# Reading a Minibinder Interface on a Glutathione S-Transferase Domain Protein

## The target and its site

The target is a glutathione S-transferase domain protein from Actinomycetes, and the sequence shown may be one domain of it. The binder is a minibinder of 91 residues. Every structure here is a computer model, and whether a mutation strengthens, weakens or preserves binding is likewise a computed judgement, not a laboratory measurement.

Target sequence: MIFHLAFVADWDAAQAPGEYTVSTRGASLADVGFIHCSTAEQWRGVRERFYADVLAADLVLLSIDPTGLDVRHEPPAPGAEELFPHLYGPLPVSAVTGTAPVE

Starting binder sequence: GRLLTRKEAKEFILKVAEKIMERAKVKDLMMSGRKKNLNTAMIFKLESGGIINFLIKFTKEGDKFLPVLEMDEDSPYYEFIKSIFEEVLND

In silico complex, binder last:
């Protein structure tokens, strides 16, 4: 199970096409080549460090079943030590097994 | 220059980040990208609590790359980042 912090508006926009294609805030799958995700242990730290200026009501936590998806655990930047799950391809809405509010 | 080799594009990305860290009190940085198309998203957490967020895209022209800054022009940091981007590009 992997996780993604999504803006509510982006998650809502994904419903009609059936796929979600945002990587991080301000960058798409097409821009950077993958969707930036988190482990269960990582997502709260990402929220606190890089999304602190965003109201909790504007975010939603996606739970993702990685089965059949091209997920690679990689550093977020050259020289970084911590590995994050990167999804190489669009996230099908059907692969999202749950959503949760973000605090 | 304006057009960069692949090696110069990687150096450009790192130099932009370095200049931001020299001129702002940065608490934390996350970068995403740089594997296939060199495009790199950056998120800086400042000690003040401010967030700087932008994307450097590369347009391929032959075997060379042209960097383009994509950033919300309404950001309070837009002129700061644009100035650094242009400085590094012209060095």
């Amino acid at each position: 199970m992997i996780f993604h912090l999504a803006f509510v508006a982006d998650w809502d926009a994904a419903q009609a096409p059936g796929e979600y294609t945002v990587s991080t805030r301000g960058a798409s799958l097409a821009d950077v080549g993958f969707i930036h995700c988190s482990t269960a242990e990582q997502w709260r730290g990402v929220r606190e460090r890089f999304y602190a200026d965003v109201l909790a009501a504007d975010l939603v936590l996606l739970s993702i079943d990685p089965t059949g998806l091209d997920v690679r655990h990689e550093p977020p930047a050259p020289g970084a030590e911590e590995l994050f799950p990167h999804l190489y391809g669009p996230l099908p809405v059907s692969a999202v097994t749950g959503t949760a509010p973000v605090e | 220059g304006r057009l960069l080799t692949r090696k110069e594009a990687k150096e450009f990305i790192l130099k932009v980040a370095e200049k931001i860290m020299e001129r702002a009190k940065v608490k934390d940085l996350m970068m995403s990208g740089r594997k296939k198309n060199l495009n790199t998203a950056m998120i800086f957490k400042l000690e003040s609590g401010g967030i700087i967020n932008f994307l450097i895209k590369f347009t391929k022209e032959g075997d060379k790359f042209l960097p383009v800054l994509e950033m919300d022009e309404d950001s309070p940091y837009y002129e700061f980042i644009k100035s650094i981007f242009e400085e590094v590009l012209n060095d």

The target's site mixes several kinds of surface. Phe34, His36 and Phe50 offer aromatic faces, and Pro75, Pro76, Ala77 and Pro78 form a proline-rich loop. Charge comes from Asp31, Glu48 and Glu74 on the acidic side and from Arg25 and Arg49 on the basic side. Some backbone groups are also open to hydrogen bonding.

The binder meets this surface with three strands and the loop between the first two. In the starting model, binder Asp28 forms a salt bridge with target Arg49, and binder Lys57 forms one with target Asp31. Binder Asn37, Asn39, Lys45 and Asn53 reach target backbone with their side chains, while Met30, Ile43 and Ile51 supply greasy contact around target Phe50.

## The first strand and the loop after it

Round 1 tries M31I + N39L. In the starting design, which is the first running best, binder Met31 lies against target Ala77. Binder Asn39 hydrogen-bonds to the backbone of target Asp31 and also touches that residue.

It is the M31I + N39L variant whose binding is assessed here, and that binding is predicted to be far weaker than that of the running best. The model finds no trustworthy placement for the variant, so its new contacts can't be read. One plausible cost is at position 39, where leucine's side chain cannot hydrogen-bond, but the two mutations are not separated. The starting design stays.

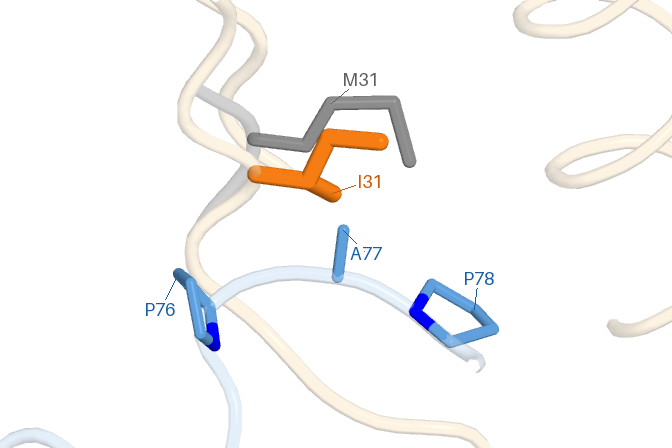
Close-up of M31I, with the old side chain in gray, the new one in orange and target residues Pro76, Ala77 and Pro78 in blue. Here and below, any dashes link polar atoms that lie close in one sampled model; the text counts only contacts that most of the models share.

Round 2 changes four positions in the starting design: D28I + M31N + R34G + N39S. Besides the Met31 and Asn39 contacts already described, it replaces binder Asp28, which pairs with target Arg49 and rests on Phe50, and binder Arg34, which lies against target Pro78.

Under these four mutations, the interface with the target is predicted to become much weaker. Again the variant has no dependable modelled position. Isoleucine has no charge to offer Arg49, and glycine has no side chain to reach Pro78, so lost contacts probably contribute; how much each matters is unknown. The starting design is kept.

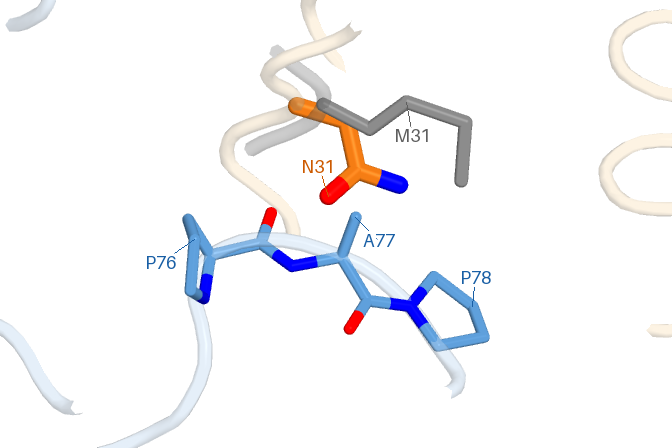
Close-up of M31N, with target residues Pro76, Ala77 and Pro78.

Round 3 takes the starting design to D28Y + M30L + K45Q + I84V. Binder Asp28 has its salt bridge with target Arg49, Met30 sits on target His36 and Phe50, and Lys45 hydrogen-bonds to the backbone of target Glu48. Ile84, in the second helix, has no lasting target contact.

With D28Y + M30L + K45Q + I84V in place, the running best is predicted to be outperformed as a binder of the target. Tyr28 now lies on both Arg49 and Phe50, Leu30 adds Pro76 to its neighbours, and Gln45 hydrogen-bonds to the backbone of both Glu48 and Arg49. Val84 still touches nothing steadily. The wider contact may explain the gain, though the four mutations share the credit. This variant becomes the running best.

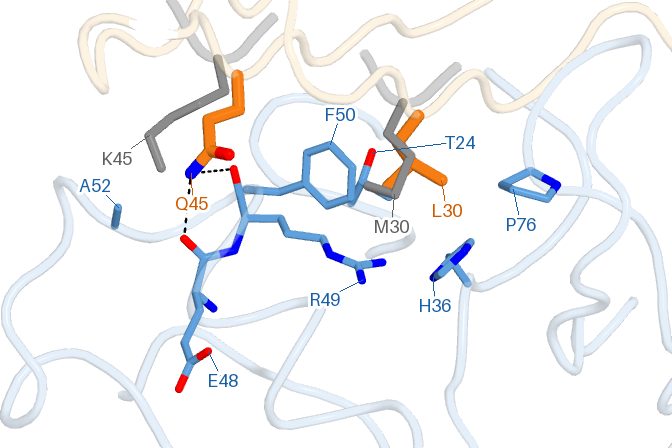
Close-up of M30L and K45Q, with target residues Thr24, His36, Glu48, Arg49, Phe50, Ala52 and Pro76.

## The loop, the second helix and position 28

Round 4 makes one mutation, K36P, in the binder's loop. Lys36 has no steady contact with the target in the running best.

Introduced into the binder, K36P gives a predicted affinity that is compromised. Pro36 makes no steady contact either, but the surroundings shift. Binder Ile43 gains target Thr24 and Lys57 gains packing on Asp31, while Asn53 loses its hydrogen bond to the backbone of Arg25. That loss may outweigh the gains. The running best is unchanged.

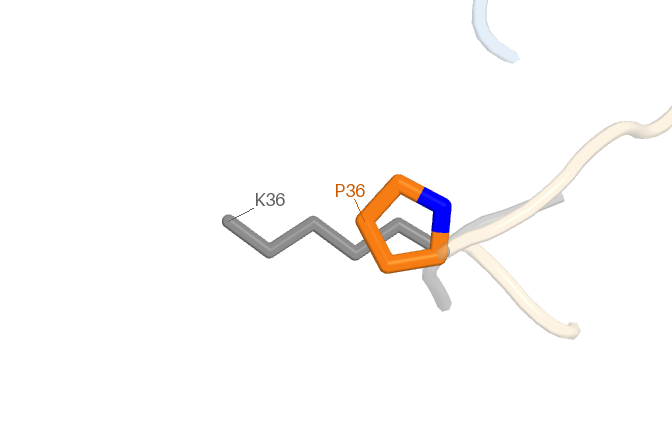
Close-up of K36P, where no target residue is close enough to be drawn.

Round 5 moves to the second helix with E86D. Glu86 has no steady target contact.

The E86D variant, modelled in complex with the target, is seemingly no different as a binder. Asp86 is also without steady contact, and the swap keeps the negative charge, so a near-neutral prediction is unsurprising. The variant is not carried forward.

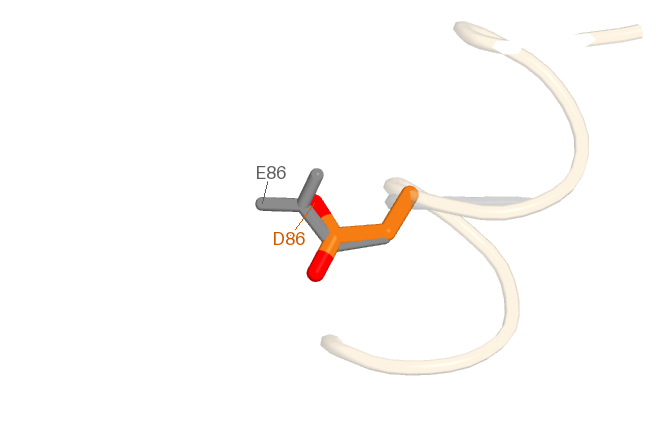
Close-up of E86D, where no target residue is close enough to be drawn.

Round 6 returns to the first strand with Y28I, on its own. In the running best, binder Tyr28 covers target Arg49 and Phe50.

Applied to this binder, Y28I is predicted to be detrimental to binding the target. No reliable placement emerges for Ile28. Isoleucine is greasy but lacks an aromatic ring, which suggests that the ring itself is useful beside Arg49 and Phe50. Tyr28 remains.

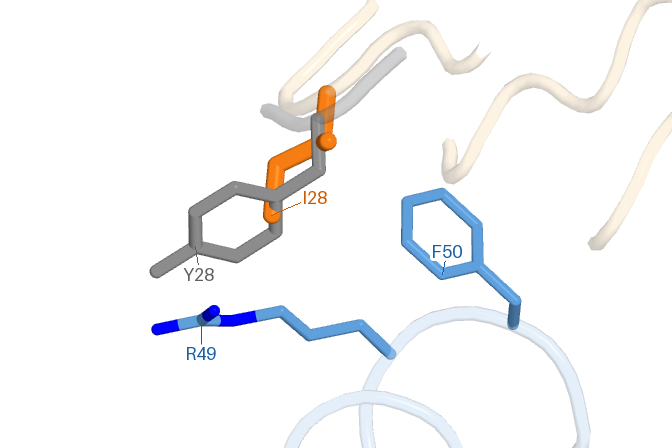
Close-up of Y28I, with target residues Arg49 and Phe50.

## The second strand and the first helix

Round 7 combines K35R + A41W. Binder Lys35, in the loop, comes only marginally near target Glu74. Binder Ala41, in the second strand, lightly brushes target Thr24, Ala27 and Val32.

It is the K35R + A41W variant whose binding is now in question, and the prediction is that it binds far more weakly than the running best. The model cannot place it with confidence. Tryptophan is much larger than alanine, so crowding at position 41 is a reasonable suspicion, but K35R came with it. The running best holds.

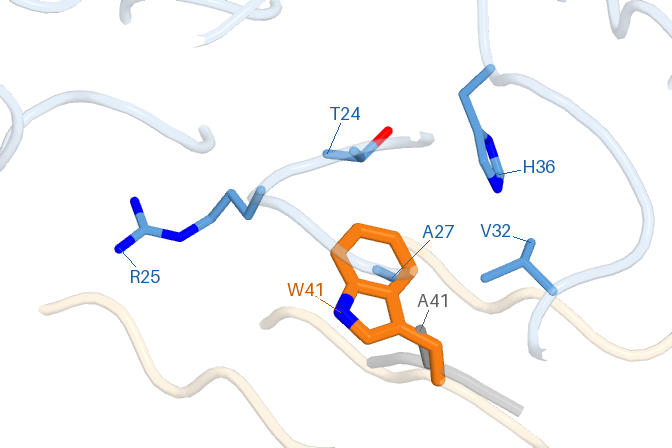
Close-up of A41W, with target residues Thr24, Arg25, Ala27, Val32 and His36.

Round 8 tries Y28V + L30I + A41D + Q45Y. The residues replaced are Tyr28 on target Arg49 and Phe50, Leu30 on His36, Phe50 and Pro76, the lightly touching Ala41, and Gln45 with its hydrogen bonds to the backbone of Glu48 and Arg49.

Under these mutations, the interface is predicted to become much weaker. No dependable set of new contacts is available. Valine, like isoleucine before it, lacks tyrosine's ring, which may be part of the problem, but four simultaneous mutations cannot be untangled. None is kept.

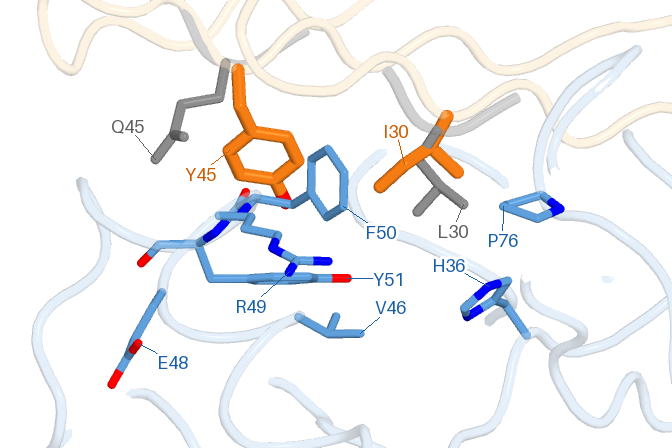
Close-up of L30I and Q45Y, with the variant laid onto the earlier design's pose and target residues His36, Val46, Glu48, Arg49, Phe50, Tyr51 and Pro76 drawn.

Round 9 makes the single mutation M21K in the first helix. Met21 has no steady contact with the target.

If M21K goes ahead, the running best is predicted to be outperformed as a binder of the target. Lys21 has no steady contact either, so the interface does not explain the improvement. M21K is carried forward.

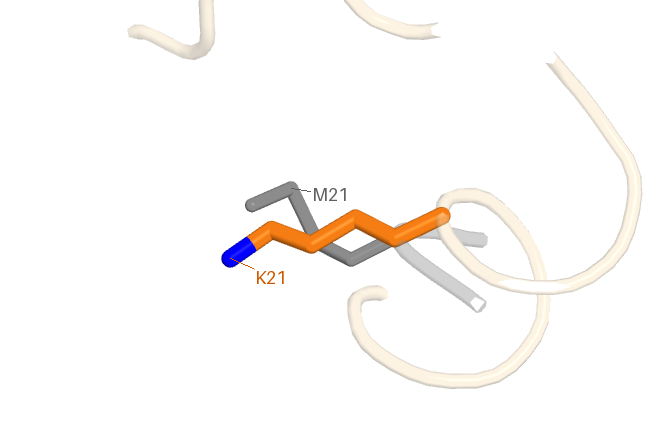
Close-up of M21K, where no target residue is close enough to be drawn.

## The loop and the third strand

Round 10 pairs K35D + Q45E. In the new running best, binder Lys35 lies against target Val32, Gly33 and Tyr88, though its positive charge is close to that of Arg72. Gln45 keeps its backbone hydrogen bonds to Glu48 and Arg49 and also rests on Arg49.

Introduced together, K35D + Q45E give a predicted affinity that is severely compromised. Asp35 makes only a faint contact with Pro78, and Glu45 still touches Arg49 but loses both hydrogen bonds. These lost contacts plausibly explain the drop, without showing which mutation costs more. The running best stands.

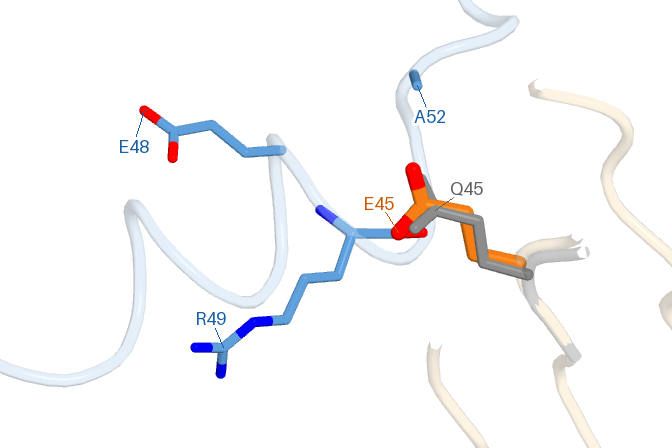
Close-up of Q45E, with target residues Glu48, Arg49 and Ala52.

Round 11 tests L55I in the third strand. Binder Leu55 packs against target Asp31.

The L55I variant, modelled in complex with the target, is seemingly a weaker binder. Ile55 still packs against Asp31, so the listed contacts do not explain the result. Leucine and isoleucine differ in shape, not in polarity, and here leucine is favored. Leu55 stays.

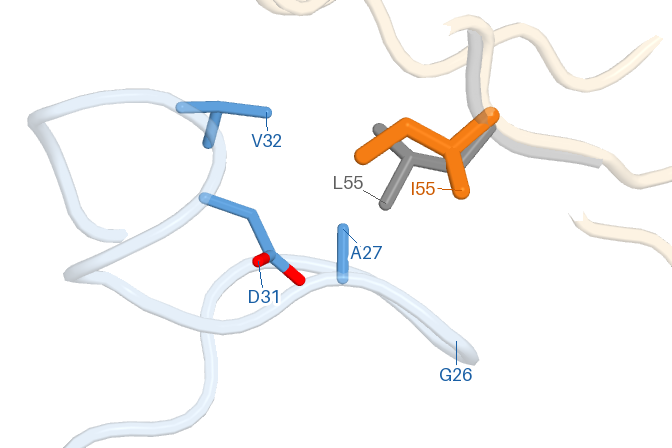
Close-up of L55I, with target residues Gly26, Ala27, Asp31 and Val32.

Round 12 brings K36P back, now with E47K: K36P + E47K. Neither Lys36 nor Glu47, both in loops, has a steady target contact in the running best.

Applied to this binder, K36P + E47K is predicted to be strongly beneficial for binding the target. Pro36 and Lys47 still make no steady contact, but nearby residues gain some: binder Arg34 packs on target Glu74 and Pro76, and Asn37 packs on Val32. Those gains may help. K36P alone was predicted to hurt in round 4, but that was before M21K, so the reversal cannot be credited to E47K with certainty. The pair is carried forward.

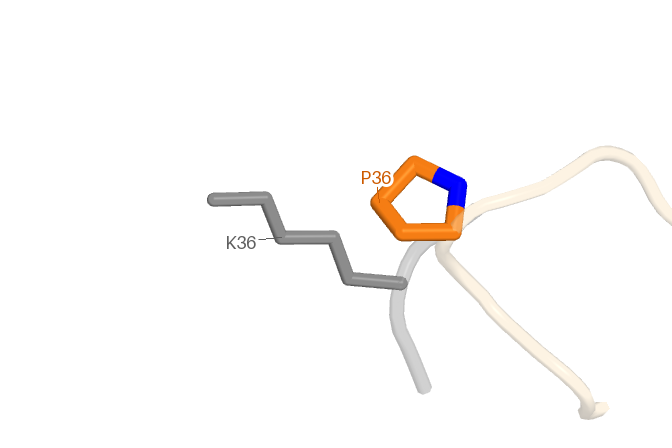
Close-up of K36P, where no target residue is close enough to be drawn.

Round 13 applies L14I + Y28D + M31Q + L55K. Leu14, in the first helix, has no steady contact. Tyr28 lies on target Arg49 and Phe50, Met31 on Ala77, and Leu55 on Asp31.

The L14I + Y28D + M31Q + L55K variant is assessed next, and its predicted binding is far weaker than that of the running best. Its placement is too uncertain to read. Y28D restores the starting residue, whose charge suits Arg49 but which gives up the aromatic ring; that may contribute, along with the other mutations. The running best is retained.

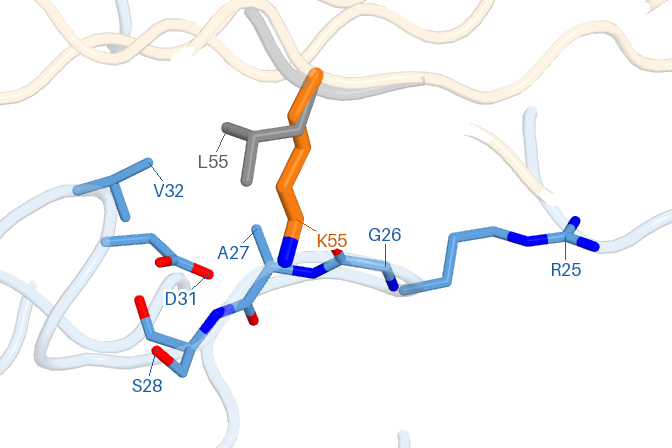
Close-up of L55K, with the variant laid onto the earlier design's pose and target residues Arg25, Gly26, Ala27, Ser28, Asp31 and Val32 drawn.

## Across all three strands

Round 14 spreads over the sheet with L29F + L30Y + A41S + N53T. Leu29 just grazes target Phe50, and Leu30 covers His36, Phe50 and Pro76. Ala41 makes its light contacts, and Asn53 hydrogen-bonds to the backbone of Arg25 while packing on it.

Under this combination, the interface is predicted to become much weaker. Some contacts are actually gained: Tyr30 adds Thr24, and Ser41 hydrogen-bonds to Thr24. Phe29 changes little. But Thr53 merely grazes Arg25, binder Arg34 loses its hydrogen bond to the backbone of Pro75 and its packing on Pro76, and Asn39 no longer packs on Asp31. The losses probably outweigh the gains. Nothing is carried forward.

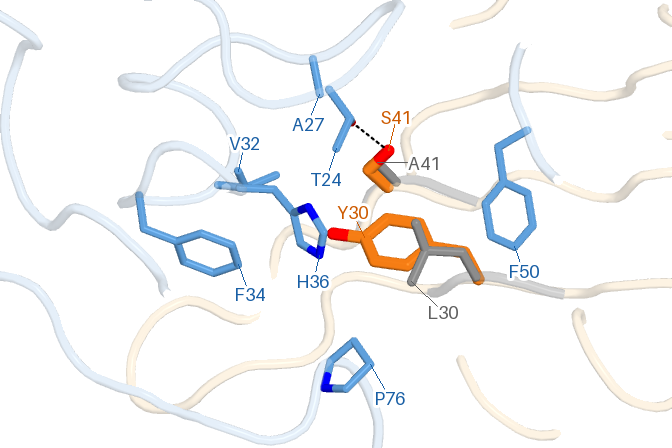
Close-up of L30Y and A41S, with target residues Thr24, Ala27, Val32, Phe34, His36, Phe50 and Pro76.

Round 15 tests K57Y alone. Binder Lys57, in the third strand, forms a salt bridge with target Asp31.

If K57Y goes ahead, the running best is predicted to remain the better binder by a wide margin. Tyr57 has no trustworthy modelled position. Tyrosine is normally uncharged and cannot replace lysine's salt bridge, a likely reason for the large loss. Lys57 is kept.

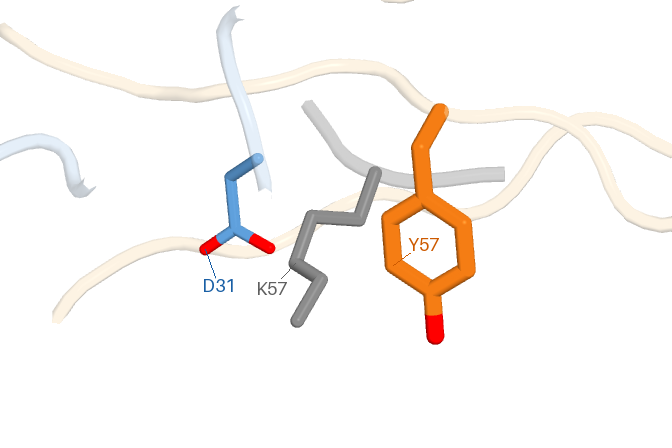
Close-up of K57Y, with target residue Asp31.

Round 16 combines Q45M + N53R. Both old side chains hydrogen-bond to target backbone: Gln45 at Glu48 and Arg49, Asn53 at Arg25. Each also packs on the arginine it meets.

Introduced into the binder, Q45M + N53R gives a predicted affinity that is badly compromised. The variant cannot be placed reliably. Methionine lacks glutamine's polar group, and Arg53 would bring positive charge towards target Arg25, so both mutations look unfavorable, though neither is tested alone.

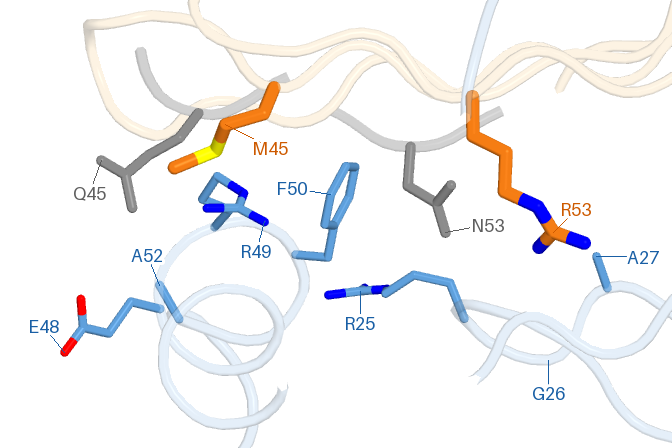
Close-up of Q45M and N53R, with target residues Arg25, Gly26, Ala27, Glu48, Arg49, Phe50 and Ala52.

## The resulting complex

The overall best is the design from round 12, predicted to bind far better than the start. It carries M21K + D28Y + M30L + K36P + K45Q + E47K + I84V.

Final binder sequence: GRLLTRKEAKEFILKVAEKIKERAKVKYLLMSGRKPNLNTAMIFQLKSGGIINFLIKFTKEGDKFLPVLEMDEDSPYYEFIKSVFEEVLND

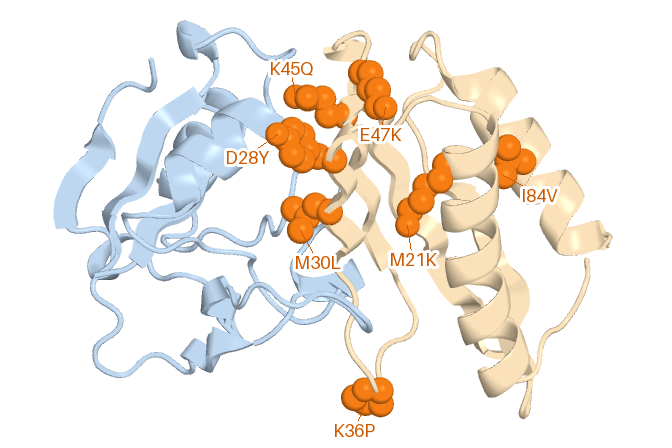
The whole final complex, with the target in pale blue, the binder in pale orange and the side chains that differ from the start as orange spheres.

## What this target wants from a binder

Around target Arg49 and Phe50, the predictions favor an aromatic residue at binder position 28. Tyrosine is preferred to isoleucine in a direct test, and valine and aspartate appear only in losing combinations. Leucine at 30 suits the greasy patch of His36, Phe50 and Pro76, although its own contribution is never isolated. Ile43 and Ile51 support the same region but are untested.

Along the target's exposed backbone, polar side chains that can hydrogen-bond look valuable: Gln45 at Glu48 and Arg49, Asn53 at Arg25, and Asn37 and Asn39 at Asp31. Replacements at 39, 45 and 53 fail only in company, so the case for each is suggestive; Asn37 is never changed.

Target Asp31 wants a positive partner, and Lys57 has the clearest support because its loss is tested alone. Leu55 beside it is favored over isoleucine. In the loop, Arg34 pairs with Glu74 and reaches the backbone of Pro75 in the final model, so a long, positive side chain seems sensible there. Met31 against Ala77 is also worth keeping, with the same caution about combined mutations.

The predictions advise against discarding the charge at 57 or the ring at 28, and they give reason for caution about enlarging or charging the small position 41. Finally, residues without target contact still deserve attention: M21K is predicted to help alone, K36P + E47K to help greatly together, and E86D to change little. Contacts alone do not tell the whole story.